Q: Which surface of the target, a cyclic nucleotide-binding domain-containing protein from Phyllobacteriaceae, does this 89-residue minibinder cover?

Target: MSTLDDDVAMLQKVPLFESVDPSKLKLIAYTSTQLVFDDGEEVFAQGSNGTSAYLIASGEADILSDSGDTQVVVAKLGSNALFGEISAFCDVPRTASVKARGQLTLLELKRENLMELIGEFPDVAVEVIRELARRLANTTSDLAHVLDQRASG

Starting binder: GDDDDDDDESDEIIYILFIIILILIYLLIRRIRRAFDRHPGDRDLRRELRRIRRRGRRLAYEVYLYAKVFLGDRYTREAYRLYRKIQRL

The predicted pose of the binder on its target:
């Protein structure tokens, strides 16, 4: 079981929480729950209802989206990554499935604590925008890489 | 005093930033579309293009949902239209 200080340190590394007061991060860490998943175990399924976000304390997770009869890995996440936050913030069904790759240890972050962040720390929106921009840049780089492999010469 | 006015101004700036990200995703999807057109017989490339397009479309959905969370229905009508345009491209 991680210490409160260890959990706060992990939360401080998440870009979403960069502008959040350390005292609020302590509250979030104090109210969080540690969960452990075995290799291949599903954390949640696309389309299911859920209200928590999850922070990866250790291990890796595959993010999967349905494609016809199969699932396609659309992202891989490691330590200090946050996922599931869209359902927590937006009250919509899970937008993807998440499965453990190897042993996966998560901190479960409750919706009510996350929603308080939006009201108390307006700069959280700026941090979300930065993270979305980073994801876009990564996707754009992936496209450029794939196209460069086709260039002769 | 002017707290309400300041909040509206900040919301407009945040909204503009979300719209900019959506426009950039739209341009990414268009670039993918052109790559499909330029490589009709390259099965491996086209599989990778489909994967990347799916990631872009998912990202557009997430951007729209975050805009809705932070700004509410008041600001999000145009973001929704752009998200839908991205999905159809």
């Amino acid at each position: 079981m991680s210490t409160l200080d260890d959990d706060v340190a992990m939360l401080q590394k998440v870009p979403l929480f960069e502008s959040v007061d350390p005292s609020k991060l302590k509250l979030i860490a104090y109210t969080s729950t540690q969960l452990v998943f075995d290799d291949g175990e599903e954390v949640f399924a696309q389309g299911s209802n859920g209200t928590s976000a999850y922070l990866i304390a250790s291990g890796e997770a595959d993010i999967l989206s349905d494609s016809g009869d199969t699932q396609v890995v659309v992202a891989k996440l490691g330590s200090n990554a946050l996922f599931g936050e869209i359902s927590a913030f937006c009250d919509v069904p899970r937008t993807a499935s998440v499965k453990a790759r190897g042993q996966l240890t998560l901190l479960e972050l409750k919706r009510e604590n996350l929603m308080e962040l939006i009201g108390e720390f307006p700069d959280v929106a700026v941090e979300v925008i930065r993270e979305l921009a980073r994801r876009l840049a990564n996707t754009t780089s992936d496209l450029a890489h794939v196209l460069d492999q086709r260039a002769s010469g | 005093g002017d707290d309400d006015d300041d909040d509206d101004e900040s919301d407009e700036i945040i909204y503009i930033l979300f719209i900019i990200i959506l426009i950039l995703i739209y341009l990414l999807i268009r670039r993918i579309r052109r790559a499909f057109d330029r490589h009709p017989g390259d099965r491996d490339l086209r599989r990778e293009l489909r994967r990347i397009r799916r990631r872009g479309r998912r990202l557009a959905y997430e951007v729209y949902l975050y805009a809705k969370v932070f700004l509410g229905d008041r600001y999000t009508r145009e973001a929704y239209r752009l998200y839908r345009k991205i999905q159809r491209l």

A: Two binder helices lie along a mostly helical, largely nonpolar surface, and the second also reaches a neighboring strand and loop. The structures and binding outcomes discussed here are all computed predictions, with none measured.

Q: What comes of E62D+V63T+V69F, in the binder's second helix?

A: This variant is a better predicted binder and becomes the current lead. D62 keeps the salt bridge to target R135, and T63 touches target L132 as valine did. F69 retains target F89 and C90 and extends to M115 and I118, the last of which binder F70 releases. The larger ring plausibly fills this nonpolar patch more fully, though the three mutations cannot be credited separately.

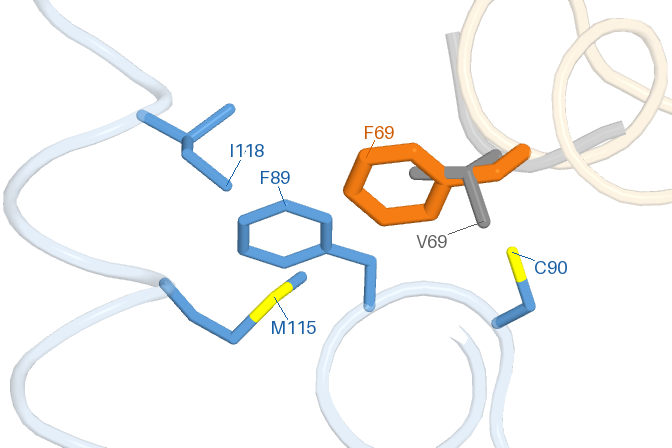
V69F beside target F89, C90, M115 and I118, with the old side chain gray, the new one orange and target residues blue. Each close-up shows one of several predicted models, with close polar atoms joined by dashes; the discussion ignores those that don't recur across predictions.

Q: How about L17E+L45S, one in each helix?

A: It is a far poorer predicted binder, so the lead stands. L17 rested against target I129 and L45 against target R150, but the variant cannot be placed reliably. Putting a charge against isoleucine could be costly, as could trading leucine for small, polar serine.

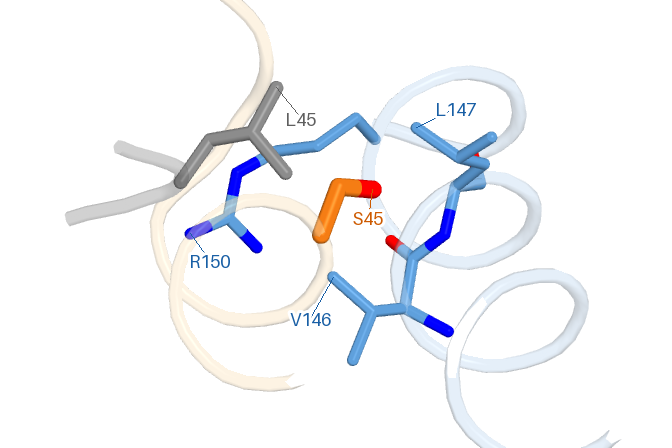
L45S, overlaid on the earlier design's pose, near target V146, L147 and R150.

Q: What does R58L do in the second helix?

A: It gives a better predicted binder and is carried forward. Arginine hydrogen-bonded to the backbone of T95 in a target loop, whereas leucine packs against that residue. Binder R55 and Y66 pick up packing with target V74 and F89, respectively, while binder D62 loses its salt bridge. Nonpolar contact seems to suit this spot more than the hydrogen bond did.

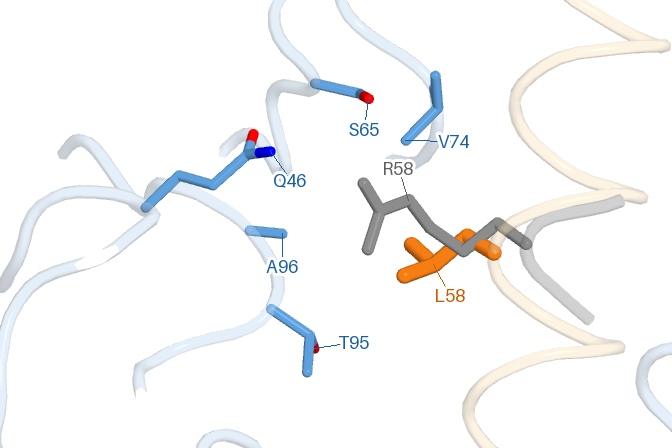
R58L among target S65, V74, T95 and A96.

Q: And L24E, in the first helix?

A: The result is a much poorer predicted binder and is dropped. Glutamate still meets target L136, as leucine did. The likely cost is a carboxylate partly shielded from water by a neighbor that cannot compensate its charge.

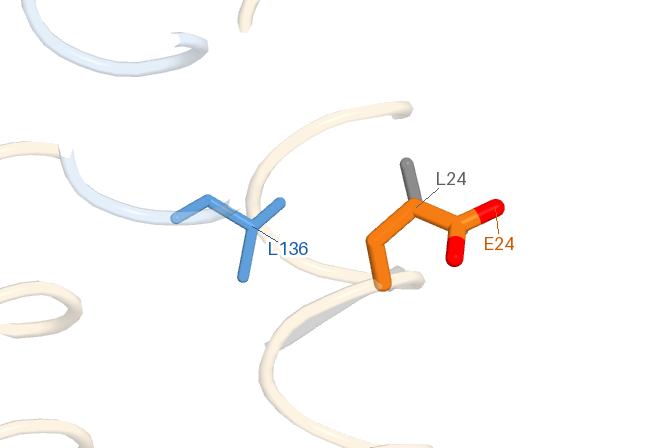
L24E next to target L136.

Q: Does I52L, in the second helix, change anything?

A: It is a comparable predicted binder, and the lead keeps isoleucine. Leucine holds on to target D142 and L143 but loses V146, and binder R51 gives up its salt bridge to target D142. Either nonpolar isomer apparently serves here.

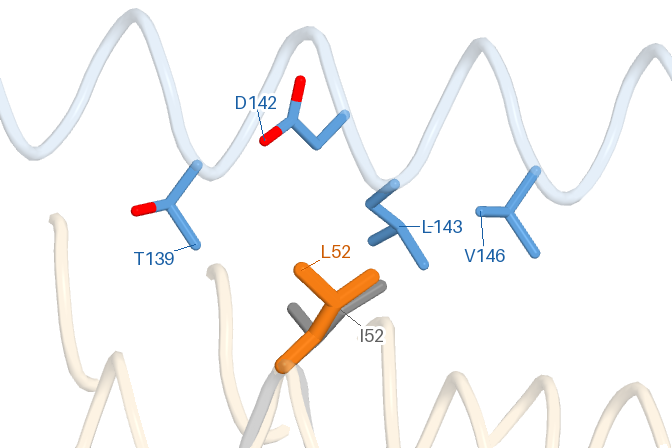
I52L with target T139, D142, L143 and V146.

Q: Farther along that helix, what about Y66H?

A: That makes a poorer predicted binder, so tyrosine stays. Y66 hydrogen-bonds to target E85 and nestles among target I86, F89, V128 and L132. Histidine retains only I86 and V128, suggesting that its smaller, more polar ring cannot span the site.

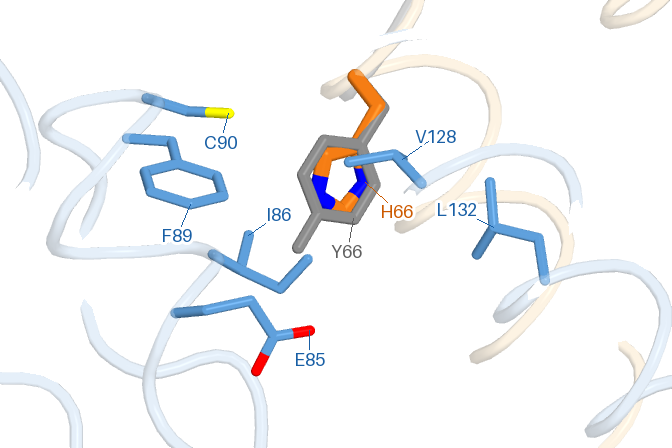
Y66H amid target E85, I86, F89, V128 and L132.

Q: How does L24E+R57K+L59T fare?

A: This variant is a far poorer predicted binder and is set aside. In the lead, L24 and L59 both lean on target L136, L59 also meets target R135, and R57 has no consistent partner. No trustworthy pose emerges for the variant. L24E was very damaging alone and may be enough to explain this, leaving the other mutations' effects unknown.

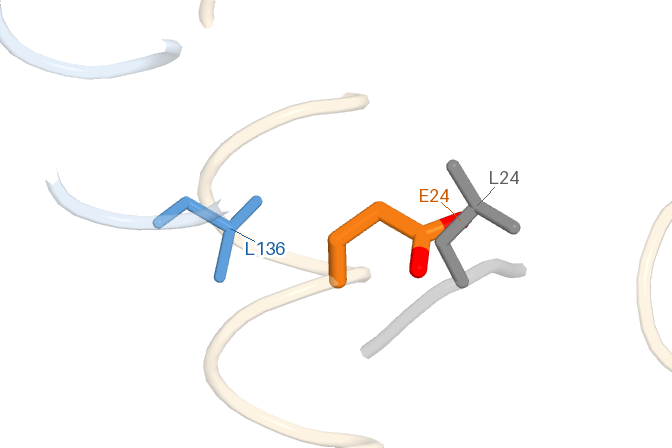
L24E, from the combined variant, with target L136.

Q: What happens with D7E+I14L, early in the first helix?

A: It is about as good a predicted binder as the lead, which is retained. Neither acid at position 7 steadily touches the target. L14 keeps isoleucine's contact with target A125 but not I129, while binder D62 regains its salt bridge to target R135. These conservative changes seem tolerated.

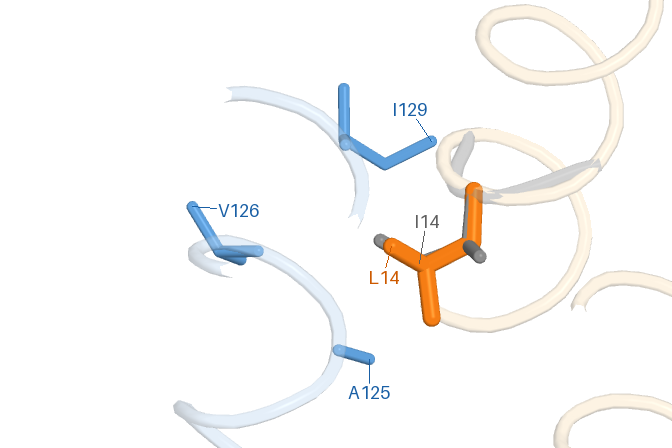
I14L near target A125, V126 and I129.

Q: And I52L+R54A, in the second helix?

A: The pair yields a better predicted binder and becomes the current lead. L52 again touches target D142 and L143 without V146, and binder R51 again loses its salt bridge. R54 lay against V74 on a target strand, which alanine only grazes. Since I52L alone made no clear difference, R54A appears responsible, at least alongside L52. The contacts do not explain why.

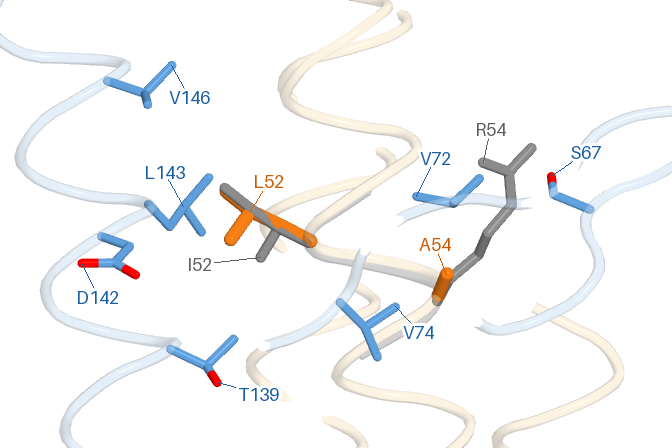
I52L+R54A with target V72, V74, D142, L143 and V146.

Q: What is the effect of L58Q?

A: A much poorer predicted binder results, and leucine stays. Glutamine replaces packing on target T95 with hydrogen bonds to target S65 and T95, including the latter's backbone. Binder D62 also recovers its salt bridge, and binder L65 meets target I86. Both arginine and glutamine trail leucine here, so perhaps their hydrogen bonds do not repay the cost of shedding water, though the size of this drop is unexplained.

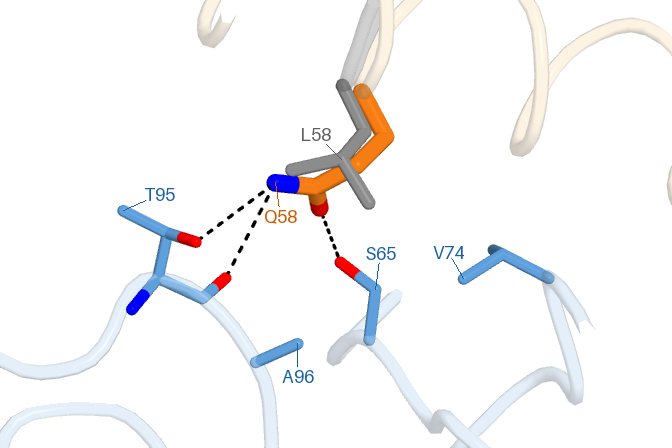
L58Q beside target S65, V74, T95 and A96.

Q: How does Y64F+A67L+F69A, also in the second helix, compare?

A: It is a poorer predicted binder and is not kept. Positions 64 and 67 have no stable target contact before or after. F69 covered target F89, C90 and M115, while alanine merely brushes F89 and C90. Losing the ring is the likeliest cause, although it is not isolated. New contacts from binder F18 and I21 to target V128 and L132 apparently fail to compensate.

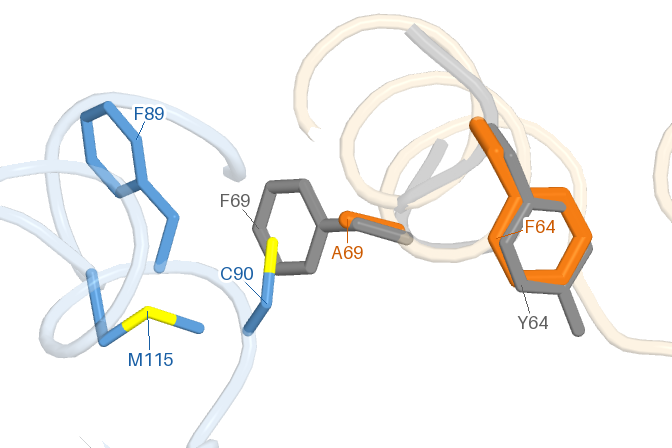
Y64F+F69A with target F89, C90 and M115.

Q: What about the neighboring mutation L65D?

A: The variant is a far poorer predicted binder, leaving the lead unchanged. Both side chains touch V92 in a target loop. As at binder position 24, an acid probably pays heavily for sitting against a nonpolar partner, and aspartate also tends to destabilize helices.

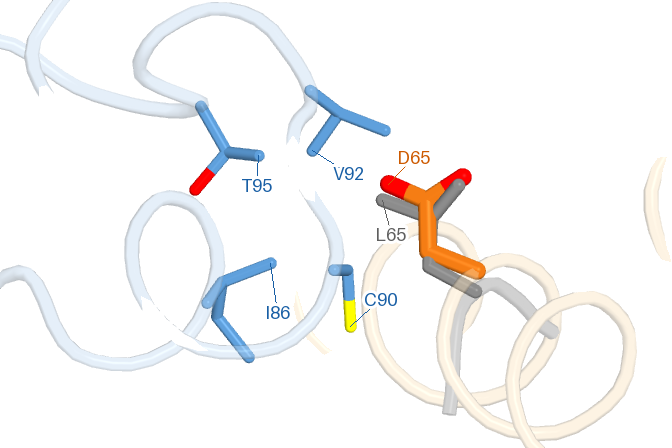
L65D near target I86, C90, V92 and T95.

Q: And R51L+R55H, a helical turn apart?

A: Together they make a much poorer predicted binder, so both arginines remain. Position 51 touches target V72 either way. H55 preserves the packing and backbone hydrogen bond with target V74 but loses target T139 and the salt bridge to D142. Binder F18 and A35 gain contacts with target V128 and L147. The loss plausibly reflects histidine's shorter reach and mostly neutral ring, though R51L may contribute.

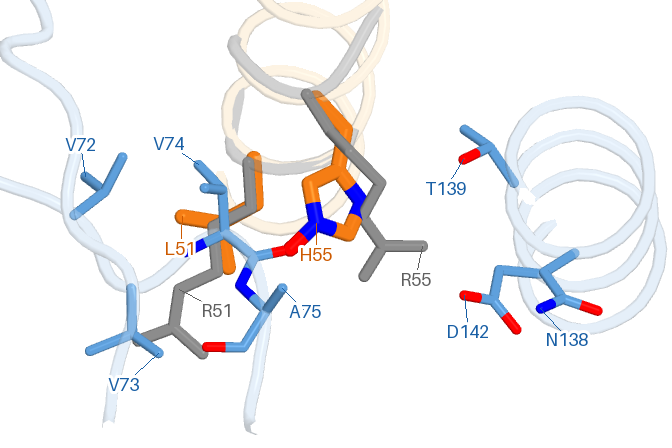
R51L+R55H among target V72, V74, T139 and D142.

Q: Where does L45F+R51Q+F69A land?

A: It comes out a poorer predicted binder and is discarded. F45 adds target V146 and L147 to leucine's contact with R150, which binder H39 and E48 now also engage. Q51 still meets target V72. A69, however, keeps only target C90, losing F89 and M115. Both variants containing F69A fall behind, which points to the ring's value without proving it.

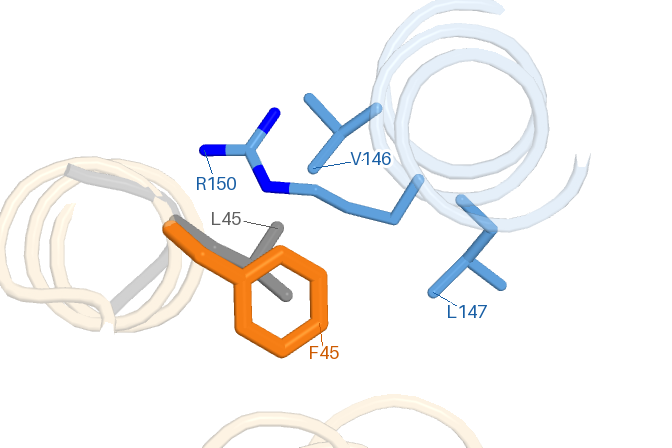
L45F beside target V146, L147 and R150.

Q: What does I32F do in the first helix?

A: It is neither a better nor a poorer predicted binder, and I32 stays. Isoleucine sits against target L143, which phenylalanine only skims. Close packing from this position may matter little, perhaps because binder L28, R31 and L52 also cover that leucine.

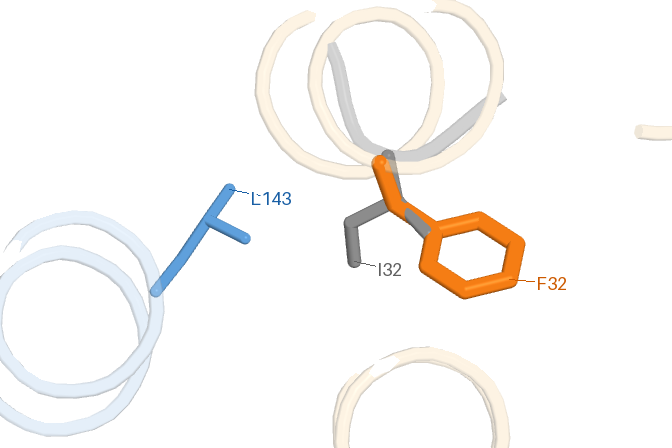
I32F next to target L143.

Q: Which design is best overall?

A: The one carrying I52L+R54A+R58L+E62D+V63T+V69F. It is a far better predicted binder than the start, with a confidently modelled interface.

Final binder: GDDDDDDDESDEIIYILFIIILILIYLLIRRIRRAFDRHPGDRDLRRELRRLRARGRLLAYDTYLYAKFFLGDRYTREAYRLYRKIQRL

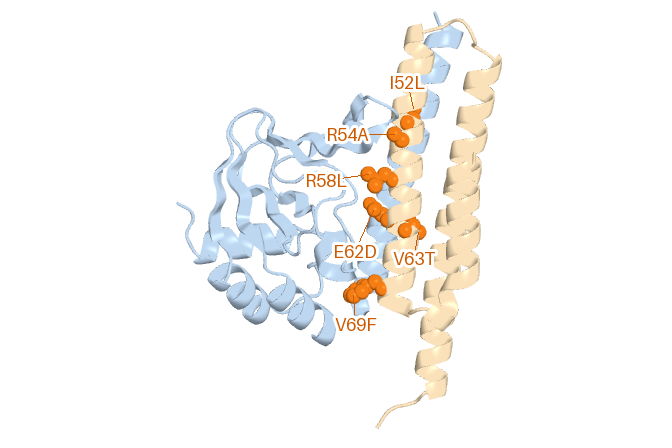
The final complex, with the target pale blue, the binder pale orange and side chains that differ from the start as orange spheres.

Q: So what does this target want from a binder?

A: The predictions favor a nonpolar first-helix face, with binder L17, F18, L24, I25 and L28 lining the target from I129 to L143. On the second helix they favor leucine at 58 and 65 against the target loop, and tyrosine at 66 for packing plus a hydrogen bond to target E85. Combined mutations also suggest phenylalanine at 69 for the patch around target F89, and arginine at 55 to pair with target D142. Binder position 52 accepts leucine or isoleucine, and alongside L52, alanine is preferred to arginine at 54.

They disfavor acids at binder positions 24 and 65, glutamine at 58, histidine at 66 and probably alanine at 69. Extra hydrogen bonds or salt bridges do not by themselves make a better predicted binder, particularly when they displace nonpolar packing.